# Designing a minibinder against a HypC/HybG/HupF family chaperone

The target is a bacterial hydrogenase formation chaperone of the HypC/HybG/HupF family.

Target sequence: MCLAIPGKIISFEHLKDSPLMAKVSFGGIVKSVCMDWLPDSQVGDYVMVHVGYAISKVDEDEAEETLRLVKEMENQLNNDLNNN

Starting binder: SMFDEMFEILRRVKPKHLEFVKSYMGDKFEELLEKLKKQGASEEKLEELRRMQREFKEEAEKLIKAAQ

Co-folded model of the target and the binder:
């Protein structure tokens, strides 16, 4: 199972005769992702990535909200153990 | 319980992101279980965390099913 989190497109590589590639940020880690399935994407868009390909766009506010909710849940989990 | 807050947060997750959130938090529960084992935590505390892990997984799966 691939762990998929939303990544934010930060730049594109525009090279002749090659797959459209973008640098995508995943919480501070940047990876190159093939954008051939989402050719209308722009810098700032959030995408779900699977096996090196962007497979769907996600709304920016929804992606940021989900990442915030996950961090909050992680914090709750850690706090419960410290207060026991 | 303090887990009520975590479940309330889980219910705010957009359905299309629930599989990711279930997987991410599942990994976090496992990491914490391993950390507590290395620190010598009591079996009672480890079982409490395992129960929380099971309940979280079940609620996430329920929400995923309800969204289908």
């Amino acid at each position: 199972m691939c762990l998929a989190i939303p990544g934010k497109i930060i730049s594109f590589e525009h090279l002749k005769d090659s797959p459209l590639m973008a640098k995508v940020s995943f919480g501070g880690i940047v990876k190159s992702v093939c954008m051939d399935w989402l050719p209308d994407s722009q810098v700032g868009d959030y995408v779900m990535v699977h096996v090196g390909y962007a497979i769907s766009k996600v709304d920016e506010d929804e992606a940021e909200e989900t990442l915030r909710l996950v961090k909050e849940m992680e914090n709750q989990l850690n706090n419960d153990l410290n207060n026991n | 319980s303090m887990f009520d807050e975590m479940f309330e947060i889980l219910r705010r997750v957009k359905p299309k992101h629930l599989e990711f959130v279930k997987s991410y938090m599942g990994d976090k529960f496992e990491e914490l279980l391993e950390k507590l084992k290395k620190q010598g935590a009591s079996e009672e505390k480890l079982e409490e965390l395992r129960r929380m892990q099971r309940e979280f997984k079940e609620e996430a799966e329920k929400l995923i099913k309800a969204a289908q």

All structures and binding effects here are computed rather than measured, and may be mistaken.

## The binder's helices and the target's C-terminal region

Round 1 tries R12F/F20V, in binder helices 1 and 2. Following these swaps, the binder is predicted to bind less tightly than the starting design. Neither sequence can be placed reliably on the target, so contacts cannot explain the drop. The starting sequence remains the working design.

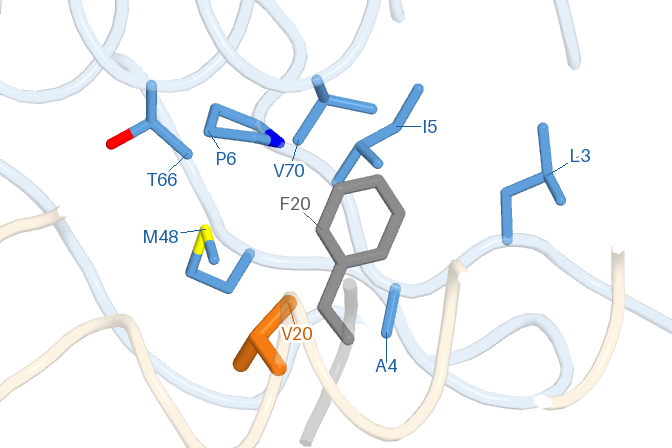
F20V with target Ile5, Pro6 and Thr66; close-ups show old side chains in gray, new ones in orange and target residues in blue. Here and below, any dashes link polar atoms that lie close in one sampled model; only those that persist from model to model count as bonds in the text.

Round 2 brings M2H/L32K, and its predicted consequence for complex formation is a gain. The binder now takes a defined position, with its His2 against target Asp80 and its Lys32 against target Leu81. Polar side chains may suit this Asp- and Asn-rich end of the target better than the hydrophobic originals. Both swaps enter the working design.

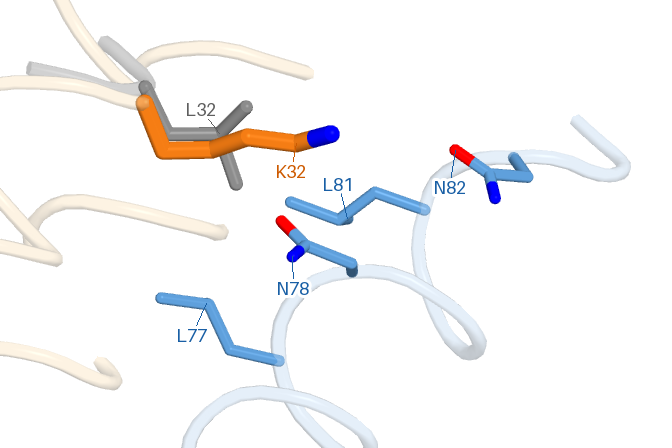
L32K with target Leu77, Asn78, Leu81 and Asn82.

Round 3 tests F3K/M25F, which on this prediction would make binding weaker. Beforehand, binder Phe3 rests on target Asp80, and binder Met25 on target Met73 and Glu74; afterwards, the binder's placement is uncertain. A rigid ring may fit poorly where flexible methionine lay, though either swap could be responsible. Neither is kept.

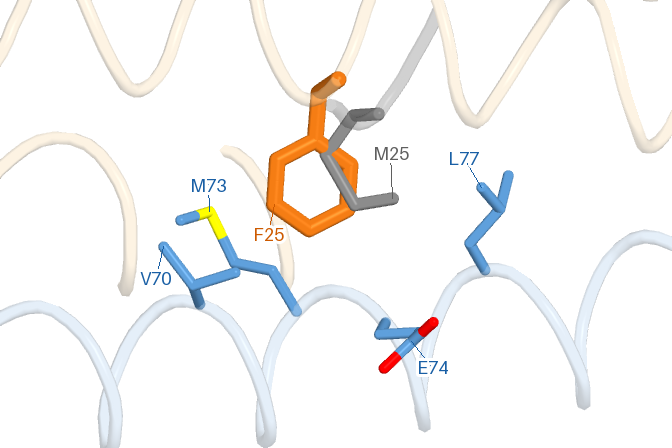
M25F with target Val70, Met73, Glu74 and Leu77.

Round 4 makes R12H/S23G, which is expected to bind about as well as the working design. Binder His12 only grazes target Leu69, where arginine packed, and binder position 23 stays marginal to target Leu3. Elsewhere, binder His2 gains target Gln76 and Asn79 while binder Met6 loses target Gln76 and Leu77, so the changes may cancel. The pair is set aside.

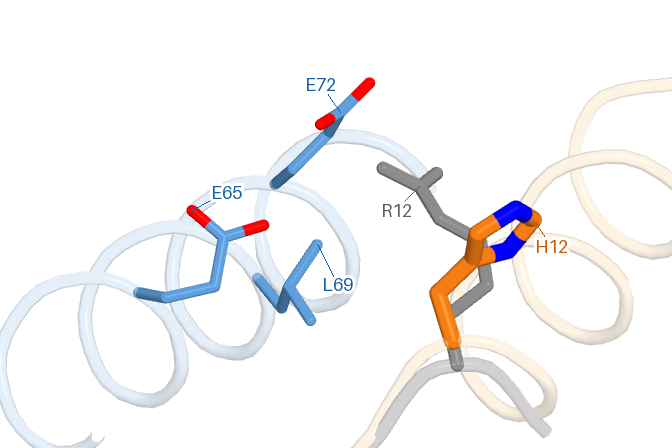
R12H with target Glu65, Leu69 and Glu72.

In round 5, modelled binding by the F3K/F56L variant resembles that of the working design, which stays unchanged. Binder Lys3 keeps little of phenylalanine's contact with target Asp80, while Leu56 in binder helix 3 still meets target Met73. That F3K is tolerated here points to M25F as the likelier problem in round 3.

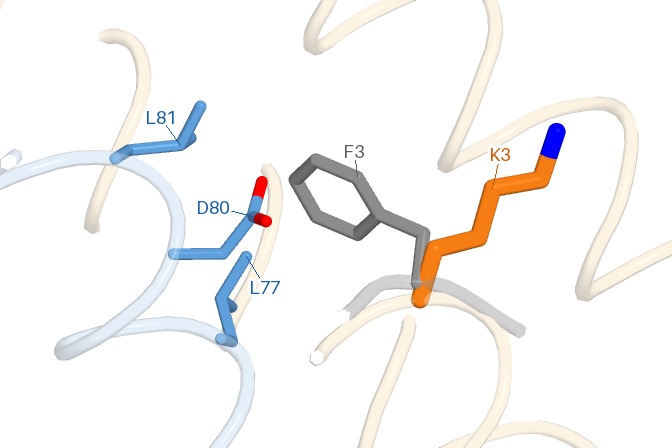
F3K with target Leu77, Asp80 and Leu81.

## The target's strands and the adjoining helix

Round 6 puts K16P/H17F at the start of binder helix 2. Following these swaps, the binder is predicted to bind far more tightly. Binder Lys16 gives up a salt bridge to target Glu62, and the proline only brushes target Met48. Binder Phe17 loses histidine's hydrogen bond to target Thr66, but still packs against target Val58, Glu62 and Thr66 and adds Met48 and Ala63. This patch seems to reward nonpolar coverage, and proline often suits a helix's first turn. Both swaps are kept and share the credit.

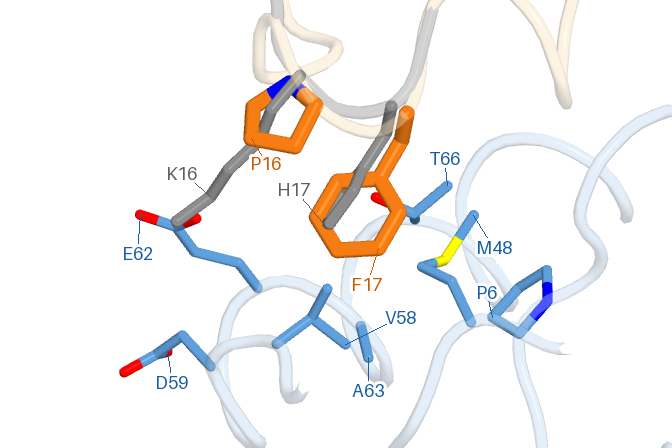
K16P/H17F with target Met48, Val58, Glu62, Ala63 and Thr66.

Round 7 brings L10I/F20V, and the computed consequence is a large loss of binding. Binder position 10 hardly reaches target Met73 with either side chain. Binder Phe20 lies across target Ile5, Pro6, Thr66 and Leu67, whereas Val20 meets target Ala4, Ile5 and Met48. The binder also shifts, and its Phe3 leaves target Asp80 and Leu81. Valine is plausibly too short to span strand and helix. The pair is dropped.

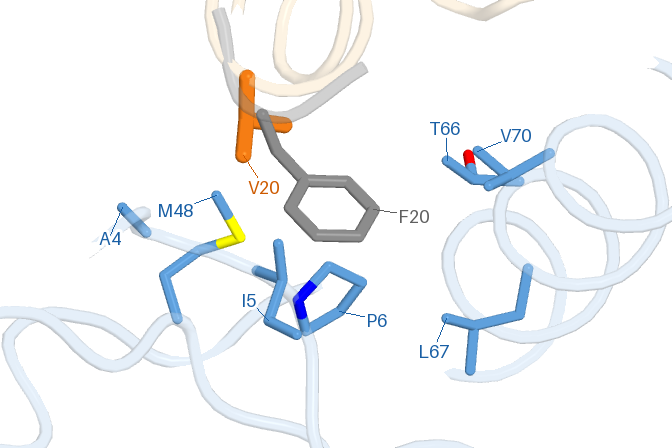
F20V with target Ala4, Ile5, Pro6, Met48, Thr66 and Leu67.

Round 8 tests E5R/K14E, which on this prediction would weaken binding. Binder Glu5 only skims target Gln76; Arg5 packs against it and forms a salt bridge with target Glu72. In the binder's loop, however, Glu14 puts a negative charge beside target Glu62, where lysine had rested. That repulsion may outweigh the new bridge, and neither swap is retained.

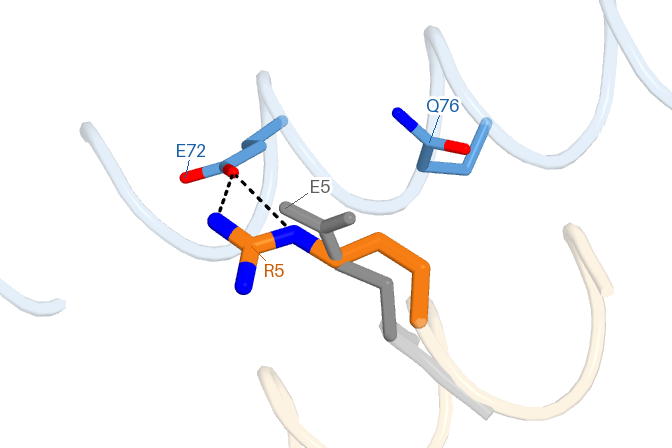
E5R with target Glu72 and Gln76.

Round 9 makes F20W/M25I in binder helix 2. Relative to the working design, it is expected to bind better. Binder Trp20 holds all of phenylalanine's partners and extends to target Leu3 and Val70. Binder Ile25 stays on target Met73 but gives up methionine's contact with Glu74. The broader ring may fill the space between the target's N-terminus and helix more fully, though its effect is not isolated. Both swaps carry forward.

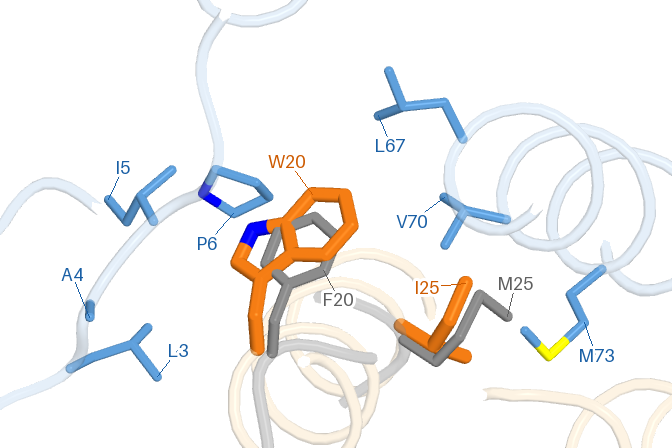
F20W/M25I with target Leu3, Ile5, Pro6, Leu67, Val70 and Met73.

## The rim and centre of the interface

In round 10, modelled binding by the H2Y/K45T variant trails far behind that of the working design. Binder His2 had lain against target Asp80, with Lys45 of binder helix 3 just reaching target Leu81 and Asn84. The variant has no dependable placement. Tyrosine's bulk or the loss of positive charge near an acidic stretch could be responsible. Both are discarded.

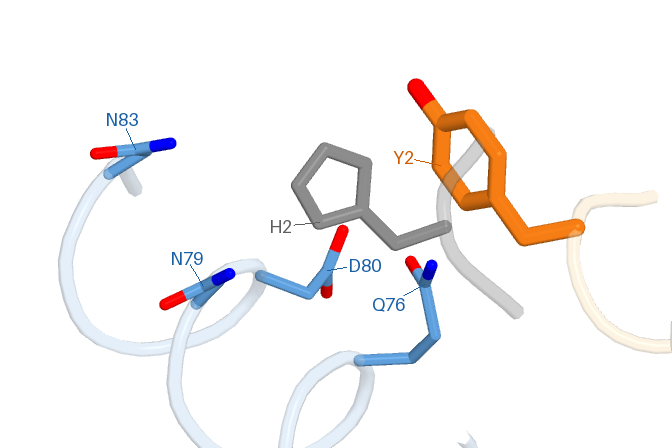
H2Y, overlaid on the earlier design's pose, with target Gln76, Asn79 and Asp80.

Round 11 tries P16M/K62R. Following these swaps, the binder is predicted to bind less tightly. Binder Met16 trades proline's faint contact with target Met48 for packing on Val58, while binder position 62 has no lasting target partner either way. Binder Ser23 loses target Leu3, and binder Lys32 its hydrogen bond to target Asn82. Proline may help by shaping the start of helix 2, and the working design is unchanged.

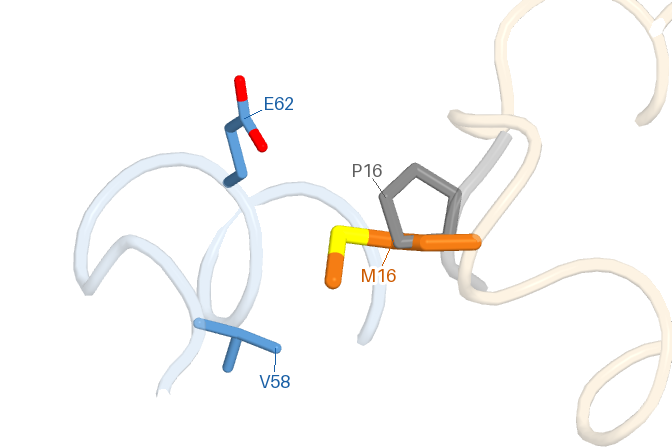
P16M with target Val58 and Glu62.

Round 12 brings V21Y/S23L, and its predicted consequence for complex formation is a large loss. In the working design, binder Val21 sits on target Val70 and binder Ser23 on target Leu3. With both enlarged, the model finds no convincing arrangement, perhaps because helix 2 lies too close to the target for the extra bulk. Neither swap stays.

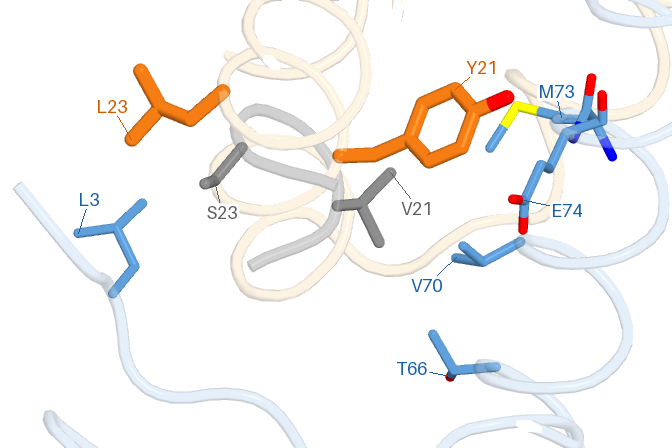
V21Y/S23L with target Leu3, Thr66, Val70 and Met73.

Round 13 tests E5F/E19D, which on this prediction would leave binding about the same. Binder Phe5 still lies against target Gln76 but lacks the hydrogen bond that glutamate now makes there. Binder position 19 scarcely meets target Leu3 with either acid. These look like tolerant edge positions, and the pair is not adopted.

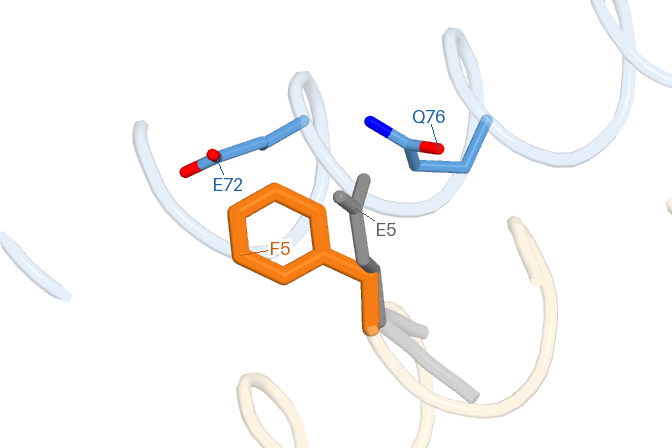
E5F with target Glu72 and Gln76.

Round 14 makes W20L/Y24R, which is expected to bind far worse than the working design. Of tryptophan's broad footprint, binder Leu20 retains only target Pro6. Binder Arg24 stays on target Val70 and replaces tyrosine's hydrogen bond to target Glu74 with a salt bridge, but binder Lys28 loses its own bridge to that residue. Exchanging salt bridges probably cannot repay so much lost packing. The swaps are dropped.

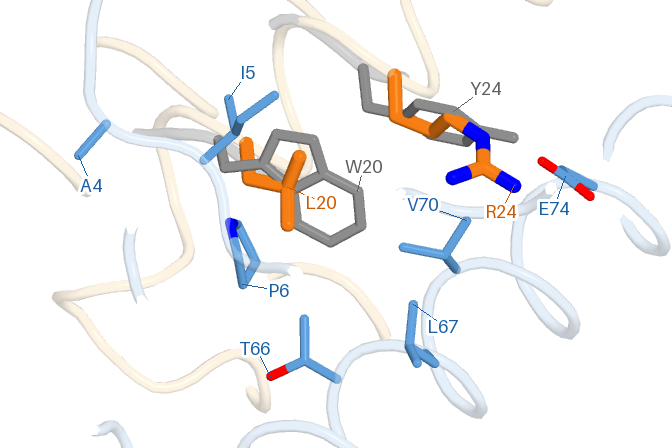
W20L/Y24R with target Ile5, Pro6, Leu67, Val70 and Glu74.

In round 15, computed binding by the F3E/K32E variant falls far short of the working design's. Binder Phe3 had rested on target Asp80, while binder Lys32 met target Leu81 and hydrogen-bonded to Asn82. The variant cannot be positioned with any certainty. New carboxylates near target Asp80 may be repelled, and neither is kept.

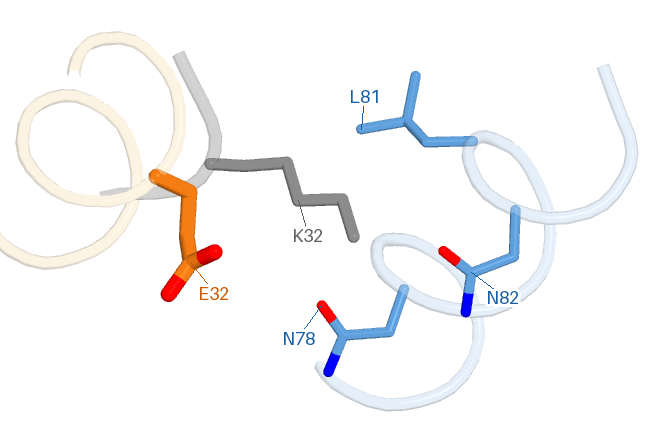
K32E, overlaid on the earlier design's pose, with target Asn78, Leu81 and Asn82.

Round 16 tries H2G/F3I. Following these swaps, the binder is predicted to bind about as tightly as the working design. Binder Gly2 replaces histidine's packing on target Asp80 with a backbone hydrogen bond, and binder Ile3 makes only glancing contact there. Neither original ring appears essential, but the working design stays as it is.

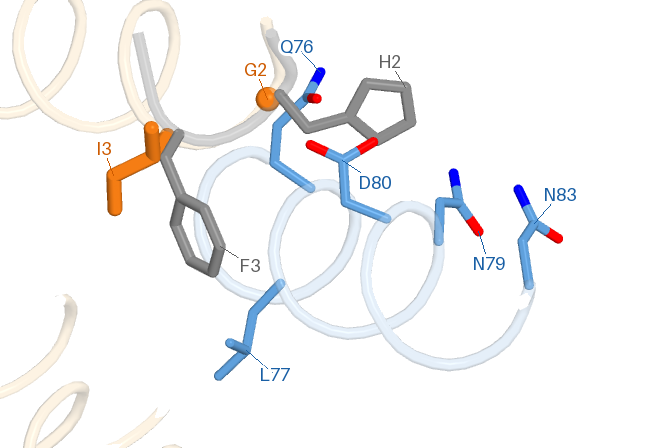
H2G/F3I with target Gln76, Leu77, Asn79 and Asp80.

Round 17 brings H2G/F17H, and the computed consequence for binding is a loss. Binder Gly2 repeats its backbone bond to target Asp80. Binder His17 hydrogen-bonds to target Glu62 but lacks phenylalanine's contacts with target Pro6, Met48 and Ala63. Since H2G was tolerated in round 16, lost nonpolar packing at position 17 is the likelier cause. The pair is set aside.

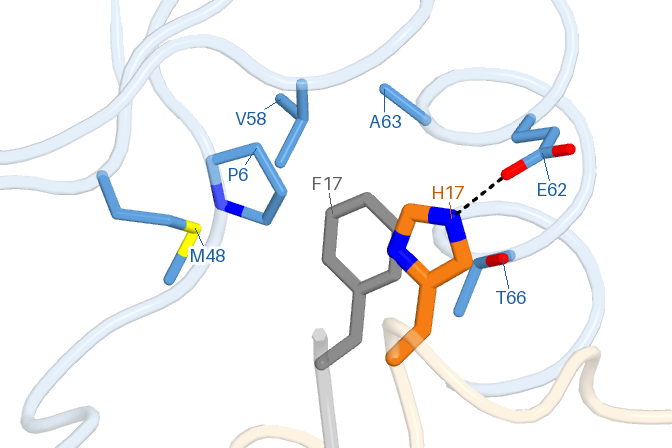
F17H with target Pro6, Met48, Val58, Glu62, Ala63 and Thr66.

Round 18 tests W20I/I25W, which on this prediction would make binding much weaker. Binder Trp20 had spanned the target's N-terminus and helix, with binder Ile25 on target Met73; the variant yields no trustworthy complex. Shrinking position 20 and putting a ring at 25 both echo earlier losses, so either may contribute. Neither is retained.

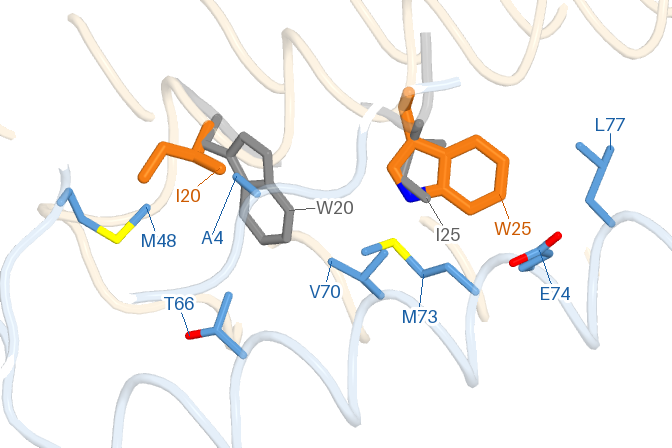
W20I/I25W with target Met48, Thr66, Val70, Met73 and Glu74.

In round 19, modelled binding by the F7L/I9L variant surpasses that of the working design. In binder helix 1, position 7 has no persistent target contact before or after, and Leu9 keeps isoleucine's contacts with target Glu72 and Met73 while losing Leu69. Farther off, binder Tyr24 gains packing on target Glu74, and binder Lys32 settles against target Leu77 and hydrogen-bonds to its backbone. Binder Phe3 leaves target Asp80, and binder Lys28 loses its salt bridge to target Glu74. The local contacts do not explain the gain, which may reflect a small repacking of the helices. Both swaps are kept.

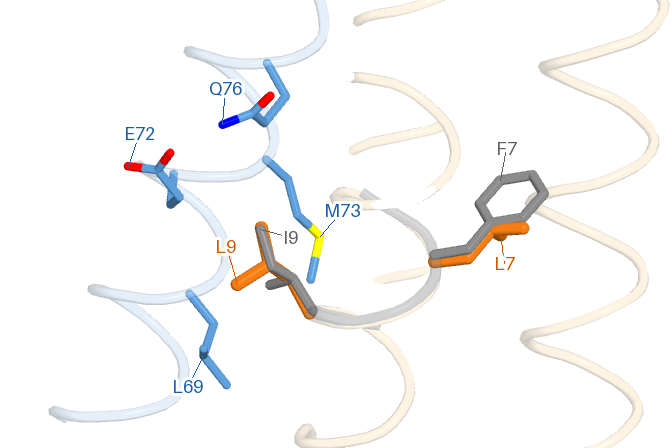
F7L/I9L with target Leu69, Glu72, Met73 and Gln76.

## The interface as a whole

The best design carries M2H/F7L/I9L/K16P/H17F/F20W/M25I/L32K. It is predicted to bind far better than the start, with a confidently modelled interface.

Final binder: SHFDEMLELLRRVKPPFLEWVKSYIGDKFEEKLEKLKKQGASEEKLEELRRMQREFKEEAEKLIKAAQ

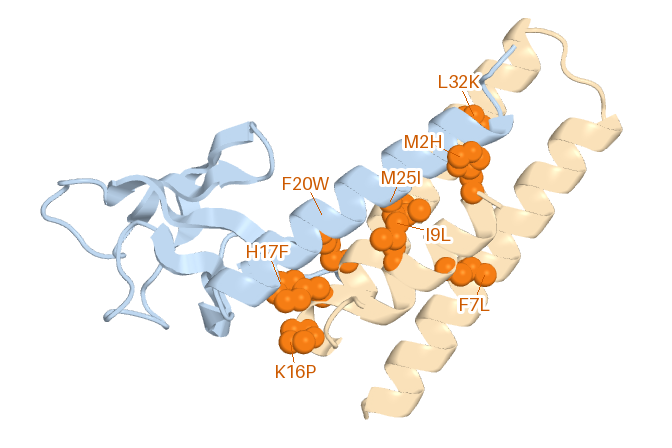
The final complex, with the target pale blue, the binder pale orange and side chains that differ from the start as orange spheres.

The predictions favor large aromatic side chains on binder helix 2, where the target's strands meet its helix. Binder Phe17, preceded by Pro16, covers the patch around target Pro6, Met48, Val58 and Ala63. Binder Trp20 links target Leu3, Ile5 and Pro6 with Thr66, Leu67 and Val70.

Along the target's helix, they favor nonpolar cover for Val70, Met73 and Leu77, supplied by binder Met6, Leu9, Val21, Ile25, Phe29 and Phe56. Polar groups line the edges: binder Arg12 forms a salt bridge with target Glu65, and binder His2, Tyr24 and Lys32 hydrogen-bond to target Gln76, Glu74 and the Leu77 backbone, respectively.

Because swaps came in pairs, what to avoid is inferred. On the binder, the predictions disfavor aliphatic side chains at 20, histidine at 17, aromatic rings at 25, added bulk at 21 and 23 together, and glutamate at 14 or at 3 and 32 together. They favor preserving the aromatic packing at 17 and 20 over adding a salt bridge or hydrogen bond at its expense.